# A minibinder against a DjlA N-terminal domain protein

Target, a bacterial co-chaperone DjlA N-terminal domain-containing protein: MRIRTAIMTLFNVIALADGKVTEDEEKMIFDVLSTQFHISEQNLHSEFEKNLKQIQDNAPEMIKEAVFVLREECSAEEVKDVINLLKDLSLTDNNLDRREMMIIEMLEQLLATS

Starting minibinder, 82 residues: NKKEELLKKLSFLLDLVAVMIMELGEEALEVAFNIIKKIYKEAKEFISKKEFVDDFLELIKPYVSEKVYKKMKEKLEKYKEQ

Co-folded model of the target and the binder:
């Protein structure tokens, strides 16, 4: 549960860099969550929409919580897998946007384990 | 309203930079500073460098230690003069 919400948060942060979550981006996020993390698709759309609204209201706190959950509950290898998935989403239909690159760089710093 | 949408996106990015500085402290300052400069390059048509720097320093002040704040302020005050 907490890992699912954290991953949704990071994906939504990347998607919001362009100001909107596209239907194609939403489908990709749903597919990743269901296939790689075995998360049910029922109610996932409503959770996704709730998460998106919370980020728009208080992004710093949402990102801070997501980073904490992933660092505490995932292995370093699982964290690398999440970062790679975020990069893959950034490269889908569009060229990697400069703002998306900035966000990925920041998330790599926040999620780095030393 | 393209201006307003751009400014919202830039404000969102600045919030993320603030989180990075808050969570990572001094180790993040060089990366944060480089990202702040990139954000200003997108914002420069709408805000002066002085206003941008002053606004960002005010944004981070409640979130970071006094030591981290002073170091970021030193970097940004130098940038403001360029």
């Amino acid at each position: 549960m907490r890992i699912r919400t954290a991953i949704m948060t990071l994906f939504n942060v990347i998607a919001l860099a362009d100001g909107k979550v596209t239907e194609d981006e939403e489908k990709m996020i749903f597919d990743v969550l269901s296939t790689q993390f075995h998360i049910s698709e029922q109610n996932l759309h409503s959770e996704f929409e709730k998460n998106l609204k919370q980020i728009q209201d208080n992004a710093p706190e949402m990102i801070k919580e997501a980073v904490f959950v992933l660092r505490e509950e995932c292995s370093a290898e699982e964290v690398k897998d999440v970062i790679n998935l975020l990069k893959d989403l950034s490269l889908t239909d569009n060229n990697l946007d400069r703002r998306e690159m900035m966000i990925i760089e920041m998330l790599e710093q926040l999620l780095a384990t030393s | 309203n393209k201006k307003e949408e751009l400014l919202k996106k830039l404000s969102f990015l600045l919030d993320l930079v603030a989180v990075m500085i808050m969570e990572l402290g001094e180790e993040a300052l060089e990366v944060a500073f480089n990202i702040i400069k990139k954000i200003y390059k997108e914002a420069k048509e709408f805000i002066s460098k002085k206003e941008f720097v002053d606004d960002f320093l005010e944004l981070i002040k409640p979130y970071v230690s006094e030591k981290v704040y002073k170091k970021m302020k030193e970097k940004l005050e130098k940038y403001k003069e360029q």

The site was mostly helical, with a nonpolar centre formed by target Ile63, Ile103 and Met106 and charged residues, including Lys64 and Arg99, around it. Binder helix 1 lay across this centre, while helix 2 met target Met102, Glu105 and Met106.

All structures and binding changes here were computed from modelled interfaces, and none was measured. Each candidate was made from, and compared with, the best design so far, called the reference.

## Helix 1 and the nonpolar centre

The first candidate changed binder phenylalanine 12 to tyrosine and valine 19 to lysine. Phe12 had rested against target Val13, Leu16, Ile55 and Ala59, and Val19 against target Pro60. The pair was predicted to diminish binding. No reliable bound arrangement emerged, though polar groups may have suited these nonpolar surfaces poorly.

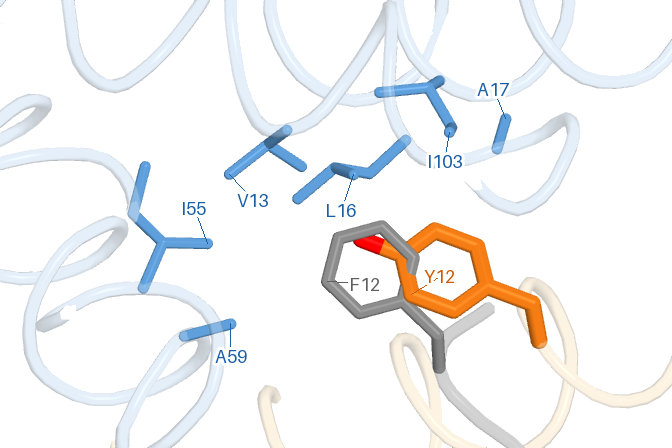
Phenylalanine 12 to tyrosine, with the old side chain gray, the new one orange, and target residues including Val13, Leu16 and Ile55 blue. The close-ups each come from a single predicted structure, whose polar contacts are dashed; the text goes by what most predictions agree on, which may be fewer bonds.

Leucine 16 to glutamate came with lysine 38 to aspartate. Binder Leu16 had sat among target Ile63, Ile103 and Met106, while Lys38, on helix 2, touched target Met102. Predicted binding diminished, and the binder could not be placed with confidence. Burying a charge in the nonpolar centre was a plausible cause.

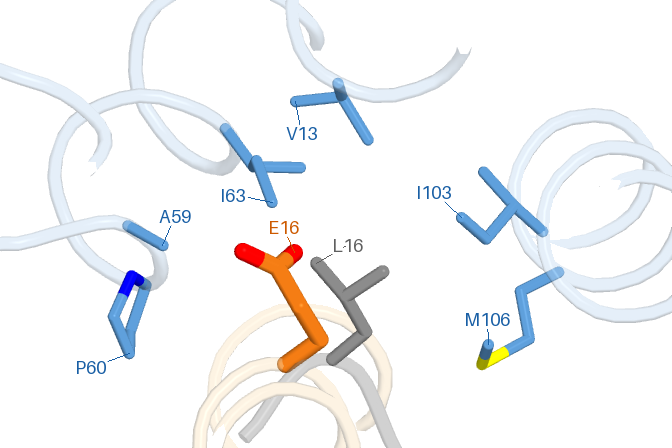
Leucine 16 to glutamate, overlaid on the reference pose, with target Ile63, Ile103 and Met106.

Methionine 22 to arginine and isoleucine 39 to threonine replaced binder residues that only grazed target Lys64 and Met102, respectively. These mutations were predicted to diminish binding. The modelled complex was uncertain, and such faint original contacts did not explain the loss.

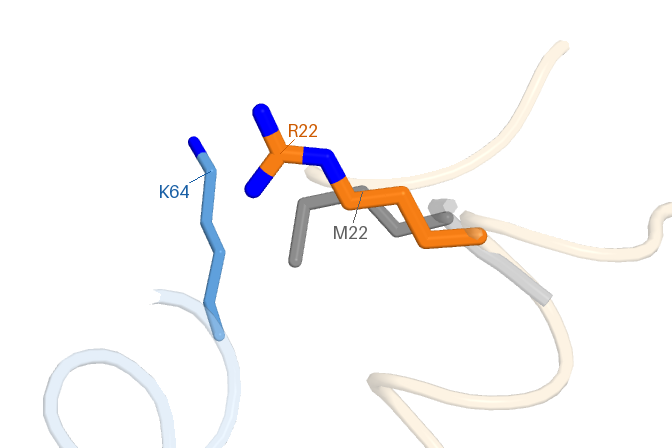
Methionine 22 to arginine beside target Lys64.

Phenylalanine 12 to methionine was paired with leucine 16 to glutamine. The binder's ring had covered the patch around target Val13 and Ile55, and its leucine had met target Ile63, Ile103 and Met106. Computed binding diminished, with no dependable structure to inspect. A polar amide at position 16 may have lacked hydrogen-bond partners.

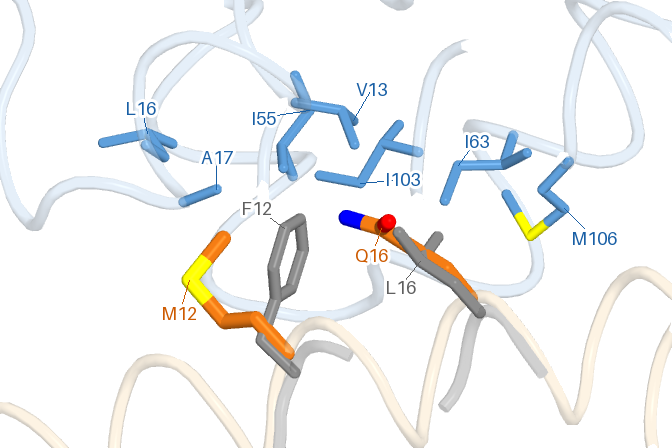
Leucine 16 to glutamine and phenylalanine 12 to methionine, with target Val13, Ile55, Ile63 and Ile103.

Another candidate combined leucine 16 to glycine with methionine 20 to tryptophan. Binder Leu16 had occupied the centre, and Met20 had lain along target Met106, Gln109 and Leu110. The prediction was diminished binding, with the binder's position unresolved. Glycine could have left a cavity and loosened the helix, while tryptophan could have crowded the target.

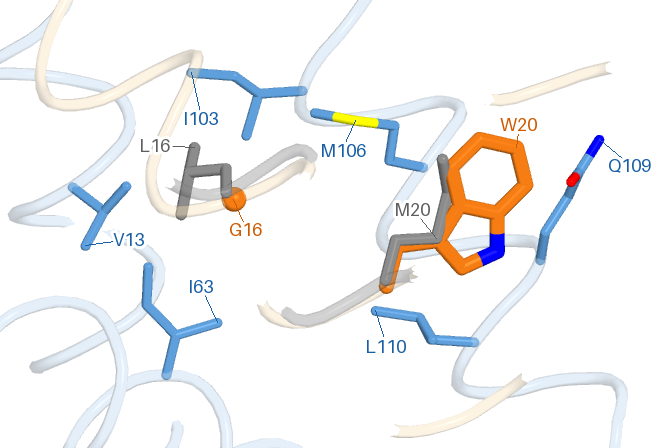
Methionine 20 to tryptophan and leucine 16 to glycine, with target Ile63, Ile103, Met106 and Leu110.

## The edge at target Gln109 and Leu110

Isoleucine 21 to leucine accompanied valine 31 to lysine. Binder Ile21 had no consistent target partner, whereas Val31 touched target Glu105 and Gln109. Together they were predicted to diminish binding. Lysine might have paired with the glutamate, but no trustworthy complex emerged and the cause remained unclear.

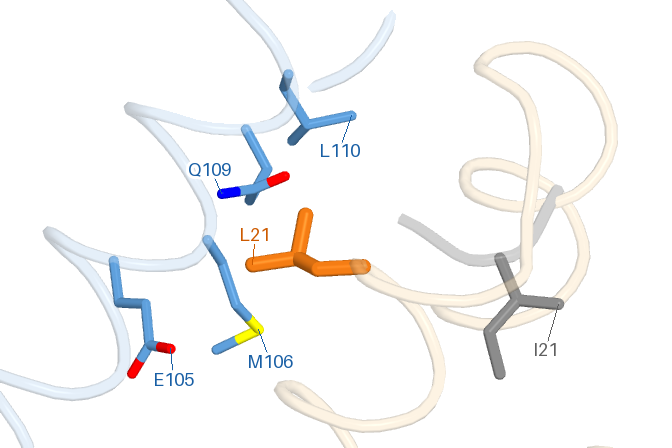
Isoleucine 21 to leucine, overlaid on the reference pose, with target Glu105, Met106, Gln109 and Leu110.

Methionine 20 to phenylalanine was tried alone, replacing the binder side chain that met target Met106, Gln109 and Leu110. This mutation diminished predicted binding and left the docking uncertain. Both residues are hydrophobic, so the rigid ring probably fitted this edge less well than a flexible chain.

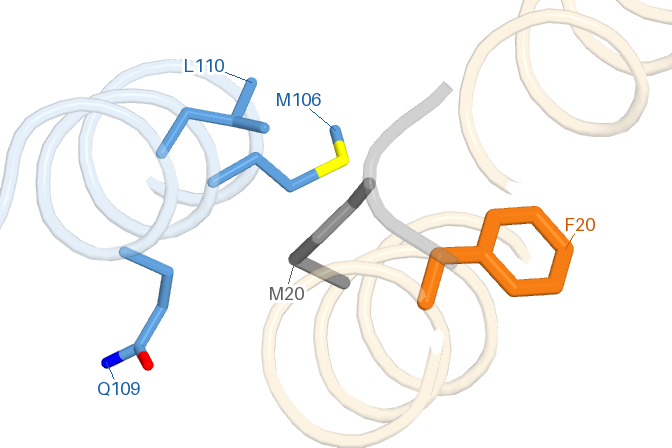
Methionine 20 to phenylalanine, overlaid on the reference pose, with target Met106, Gln109 and Leu110.

## Along the contact face of helix 1

Phenylalanine 12 to proline was combined with glutamate 23 to threonine. Binder Phe12 had contacted target Val13, Leu16, Ile55 and Ala59, while Glu23 touched target Leu110 and formed a salt bridge with Lys64. The candidate was predicted to boost binding and became the reference.

Pro12 sat against target Leu16 and Ala17, and Thr23 kept only target Leu110. Binder Leu16 traded target Ile63 for Leu107 and Leu110, binder Leu13 gained target Met102, and binder Lys9 lost its hydrogen bond to the target Asp18 backbone. Proline often disrupts helices, but here it may have helped reseat helix 1; neither mutation was tested alone.

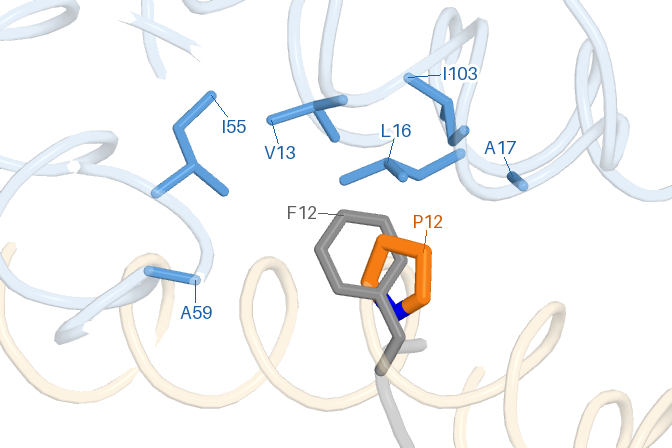
Phenylalanine 12 to proline, with target Val13, Leu16, Ala17 and Ile55.

Next came alanine 18 to threonine and methionine 20 to glutamate. Binder Ala18 had made no lasting contact, and Met20 lay against target Met106, Gln109 and Leu110. A predicted boost in binding carried both mutations forward. Thr18 reached target Pro60, while Glu20 only brushed methionine's former partners. Binder Leu16 regained target Ile63 and binder Tyr63 hydrogen-bonded to target Asn58, as packing against target Leu110 receded. The binder may have settled toward the Pro60 side.

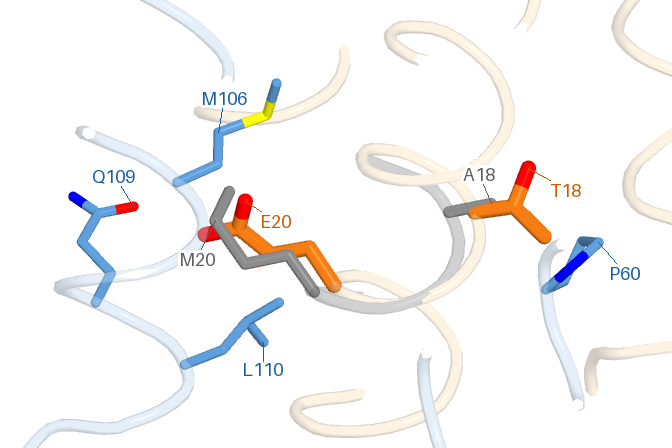
Methionine 20 to glutamate and alanine 18 to threonine, with target Pro60, Met106, Gln109 and Leu110.

Leucine 16 to methionine was tested with glutamate 42 to asparagine. Binder Leu16 had touched target Ile63, Ile103, Met106 and Leu107, and Glu42, on helix 2, had formed a salt bridge with target Arg99. Binding was predicted to diminish sharply, and no convincing complex was found. Either altered central packing or removal of the charge pair could have been responsible.

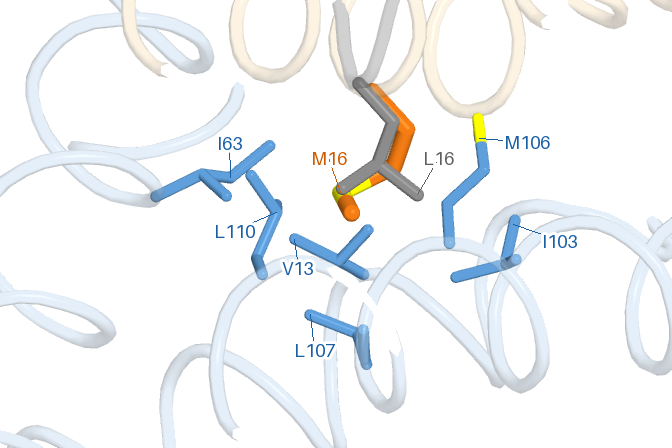
Leucine 16 to methionine among target Ile63, Ile103, Met106 and Leu107.

Threonine 23 to methionine changed a single binder residue that by then only skimmed target Leu110. It was predicted to boost binding and joined the reference. Met23 reached target Lys64, Val67 and Phe68, and binder Glu20 settled against target Leu110. The longer nonpolar chain probably covered surface beyond threonine's reach, and methionine also suits helices better.

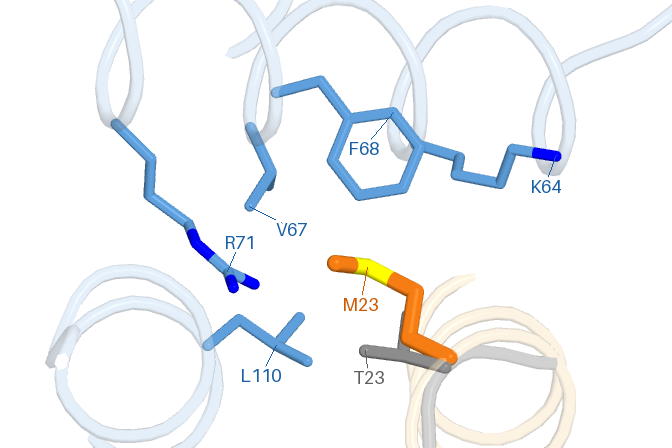
Threonine 23 to methionine, with target Lys64, Val67, Phe68 and Leu110.

## The rim of the site

Aspartate 15 to glutamate came with lysine 38 to glutamate. Binder Asp15 had rested on target Ala59 and Pro60, while Lys38 had no stable contact in this reference. Modelled binding diminished, even though Glu15 kept both partners and Glu38 formed a salt bridge with target Arg98. The contacts did not explain the loss, although exposed salt bridges often contribute little.

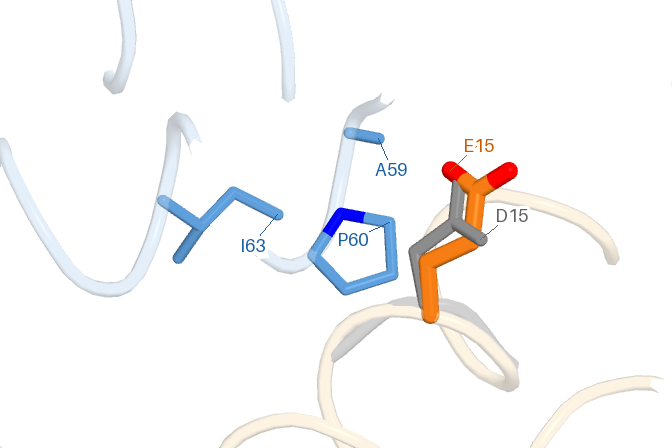
Aspartate 15 to glutamate, with target Ala59, Pro60 and Ile63.

Leucine 6 to glutamine and glutamate 20 to asparagine followed. Binder Leu6 had grazed target Arg99, and Glu20 had leaned on target Leu110. The combination was predicted to diminish binding. Gln6 found no regular partner, Asn20 kept Leu110, and binder Met23 also reached it. However, binder Lys9 lost target Ala17 and binder Met22 lost target Pro60, suggesting a less snug helix 1.

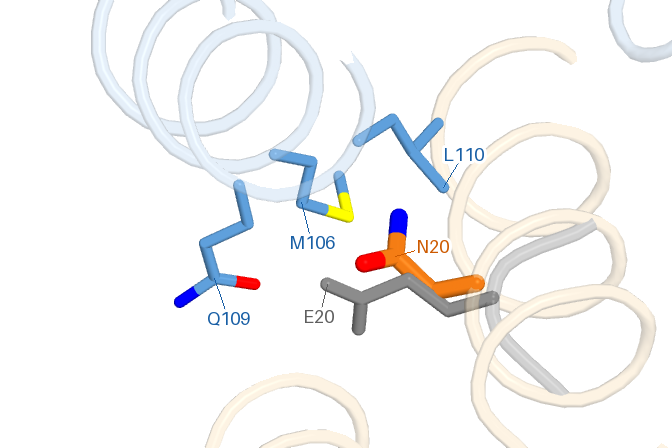
Glutamate 20 to asparagine, with target Met106, Gln109 and Leu110.

Aspartate 15 to glycine was paired with tyrosine 63 to arginine. Binder Asp15 had touched target Ala59 and Pro60; Tyr63, on helix 3, had hydrogen-bonded to target Asn58 and lain against Pro60 and Glu61. Predicted binding diminished. Arg63 kept Pro60 and formed a salt bridge with Glu61 but lost the hydrogen bond, and Gly15 made only faint contact. Binder Lys9, Pro12 and Met22 also lost contacts, and together these losses apparently outweighed gains at Glu20 and Met23.

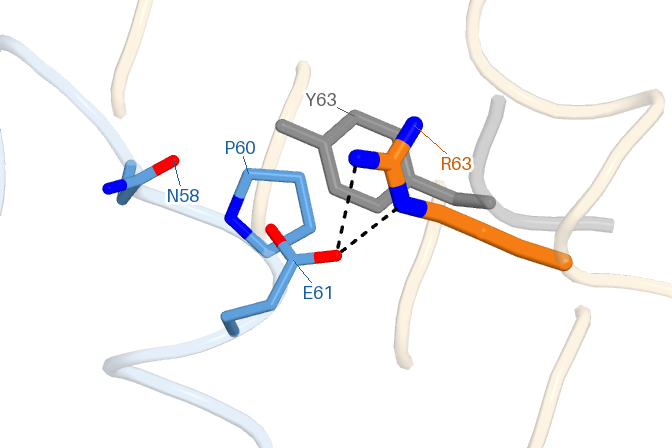
Tyrosine 63 to arginine, with target Asn58, Pro60 and Glu61.

Isoleucine 35 to leucine accompanied tyrosine 63 to glutamate. Binder Ile35 had met target Met106, and Tyr63 had engaged target Asn58, Pro60 and Glu61. This candidate was predicted to diminish binding greatly. Leu35 preserved its contact, whereas Glu63 gave up tyrosine's interactions and sat near the negative charge of target Glu61, making it the likelier cause.

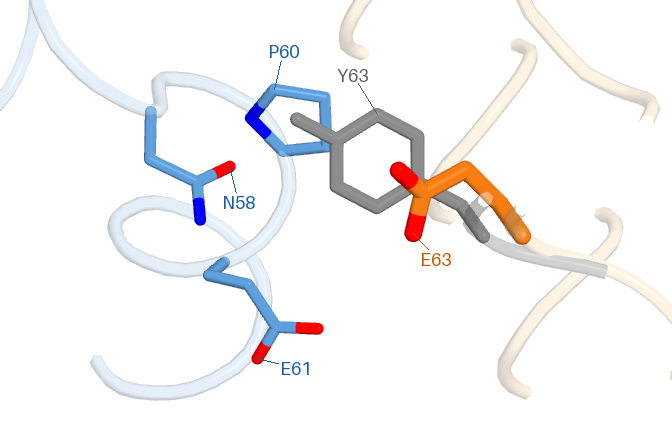
Tyrosine 63 to glutamate, with target Asn58, Pro60 and Glu61.

## The centre and its flanks

Leucine 16 to methionine was combined with isoleucine 35 to phenylalanine. Binder Leu16 had contacted target Ile63, Ile103, Met106 and Leu107, and Ile35 only target Met106. The pair was predicted to boost binding, and both mutations entered the reference.

Met16 kept leucine's partners and added target Val13, while Phe35 spread over target Met102, Glu105 and Met106. Binder Lys9 gained target Asp18 and Gly19, and binder Glu20 gained target Met106. Broader packing probably helped, though the credit could not be divided. Since Met16 was tolerated here, its earlier poor showing may have reflected the loss of Glu42, although the surrounding sequence also differed.

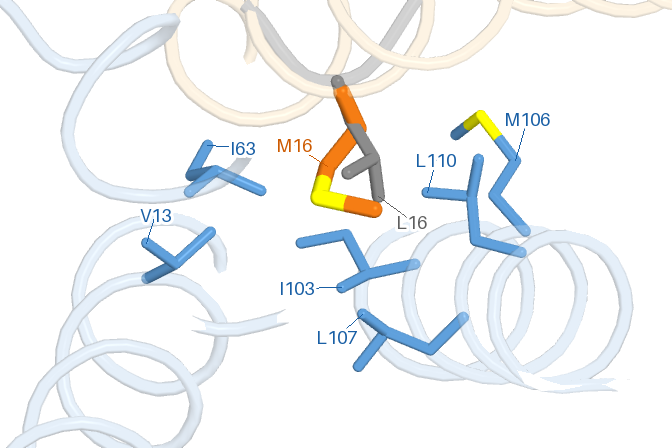
Leucine 16 to methionine, with target Val13, Ile63, Ile103, Met106 and Leu107.

Leucine 13 to arginine came with glutamate 20 to histidine. Binder Leu13 had nestled against target Arg99, Met102 and Ile103, and Glu20 against target Met106 and Leu110. Computed binding diminished steeply, with no credible placement of the binder. Arginine may have been repelled by target Arg99, and histidine again put a ring at position 20.

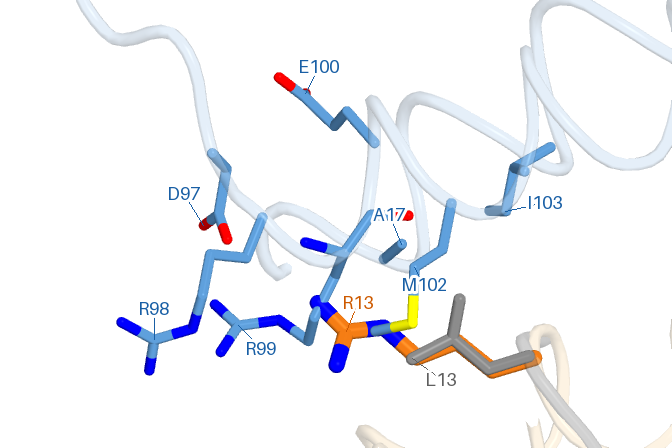
Leucine 13 to arginine, overlaid on the reference pose, with target Arg99, Met102 and Ile103.

Methionine 22 to tyrosine replaced a binder side chain lying against target Pro60 and Lys64. On its own, it was predicted to diminish binding severely. The resulting structure was too uncertain to interpret, but this spot may have preferred a slim, uncharged chain, consistent with the earlier arginine candidate.

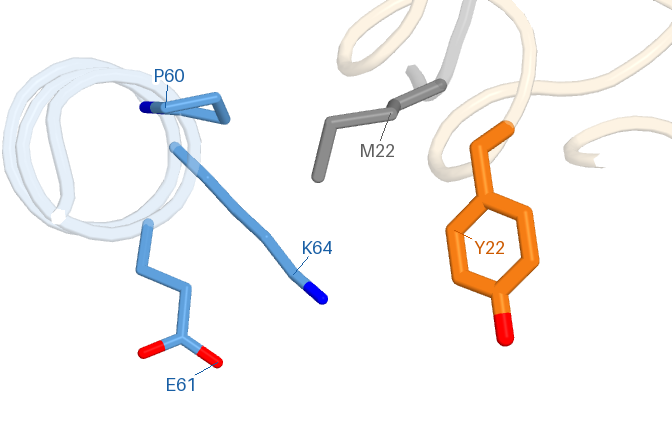
Methionine 22 to tyrosine, with target Pro60, Glu61 and Lys64.

## The whole interface

The best design was the candidate that introduced Met16 and Phe35 together, retaining Pro12, Thr18, Glu20 and Met23. Its mutations were predicted to boost binding greatly over the start, and its interface was modelled with confidence.

Final sequence: NKKEELLKKLSPLLDMVTVEIMMLGEEALEVAFNFIKKIYKEAKEFISKKEFVDDFLELIKPYVSEKVYKKMKEKLEKYKEQ

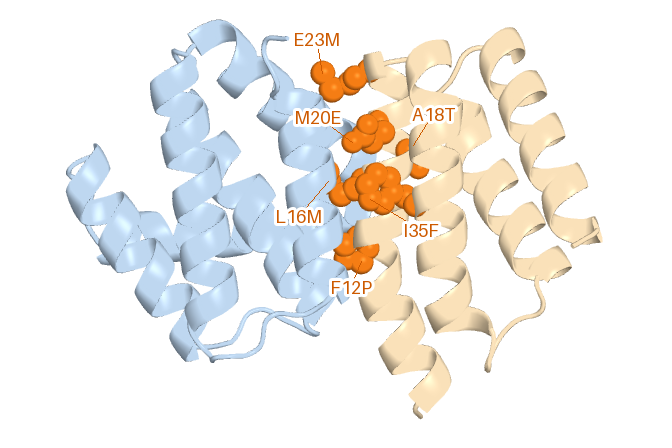
The final complex, with the target pale blue, the binder pale orange, and side chains that differ from the start as orange spheres.

The predictions favored a largely nonpolar face on binder helix 1: Leu13 against target Met102 and Ile103, leucine or methionine at position 16 in the centre, and flexible methionines at 22 and 23 along target Pro60, Lys64 and Val67. Compact Pro12 and Thr18, Glu20 at the edge, and aromatic Phe35 over target Met102 and Met106 each arrived in a favorable pair, so their separate value remained unknown. At the rim, the favored designs kept acidic Glu42 opposite target Arg99, short Asp15 beside target Pro60, and Tyr63 hydrogen-bonded to target Asn58.

The predictions most directly disfavored phenylalanine at binder position 20 and tyrosine at 22. Paired mutations also argued against polar residues or glycine at 16, positive charge at 13 and negative charge at 63. New salt bridges at the rim were not enough to boost predicted binding, whereas extending nonpolar packing while keeping the Glu42 and Tyr63 contacts fared better.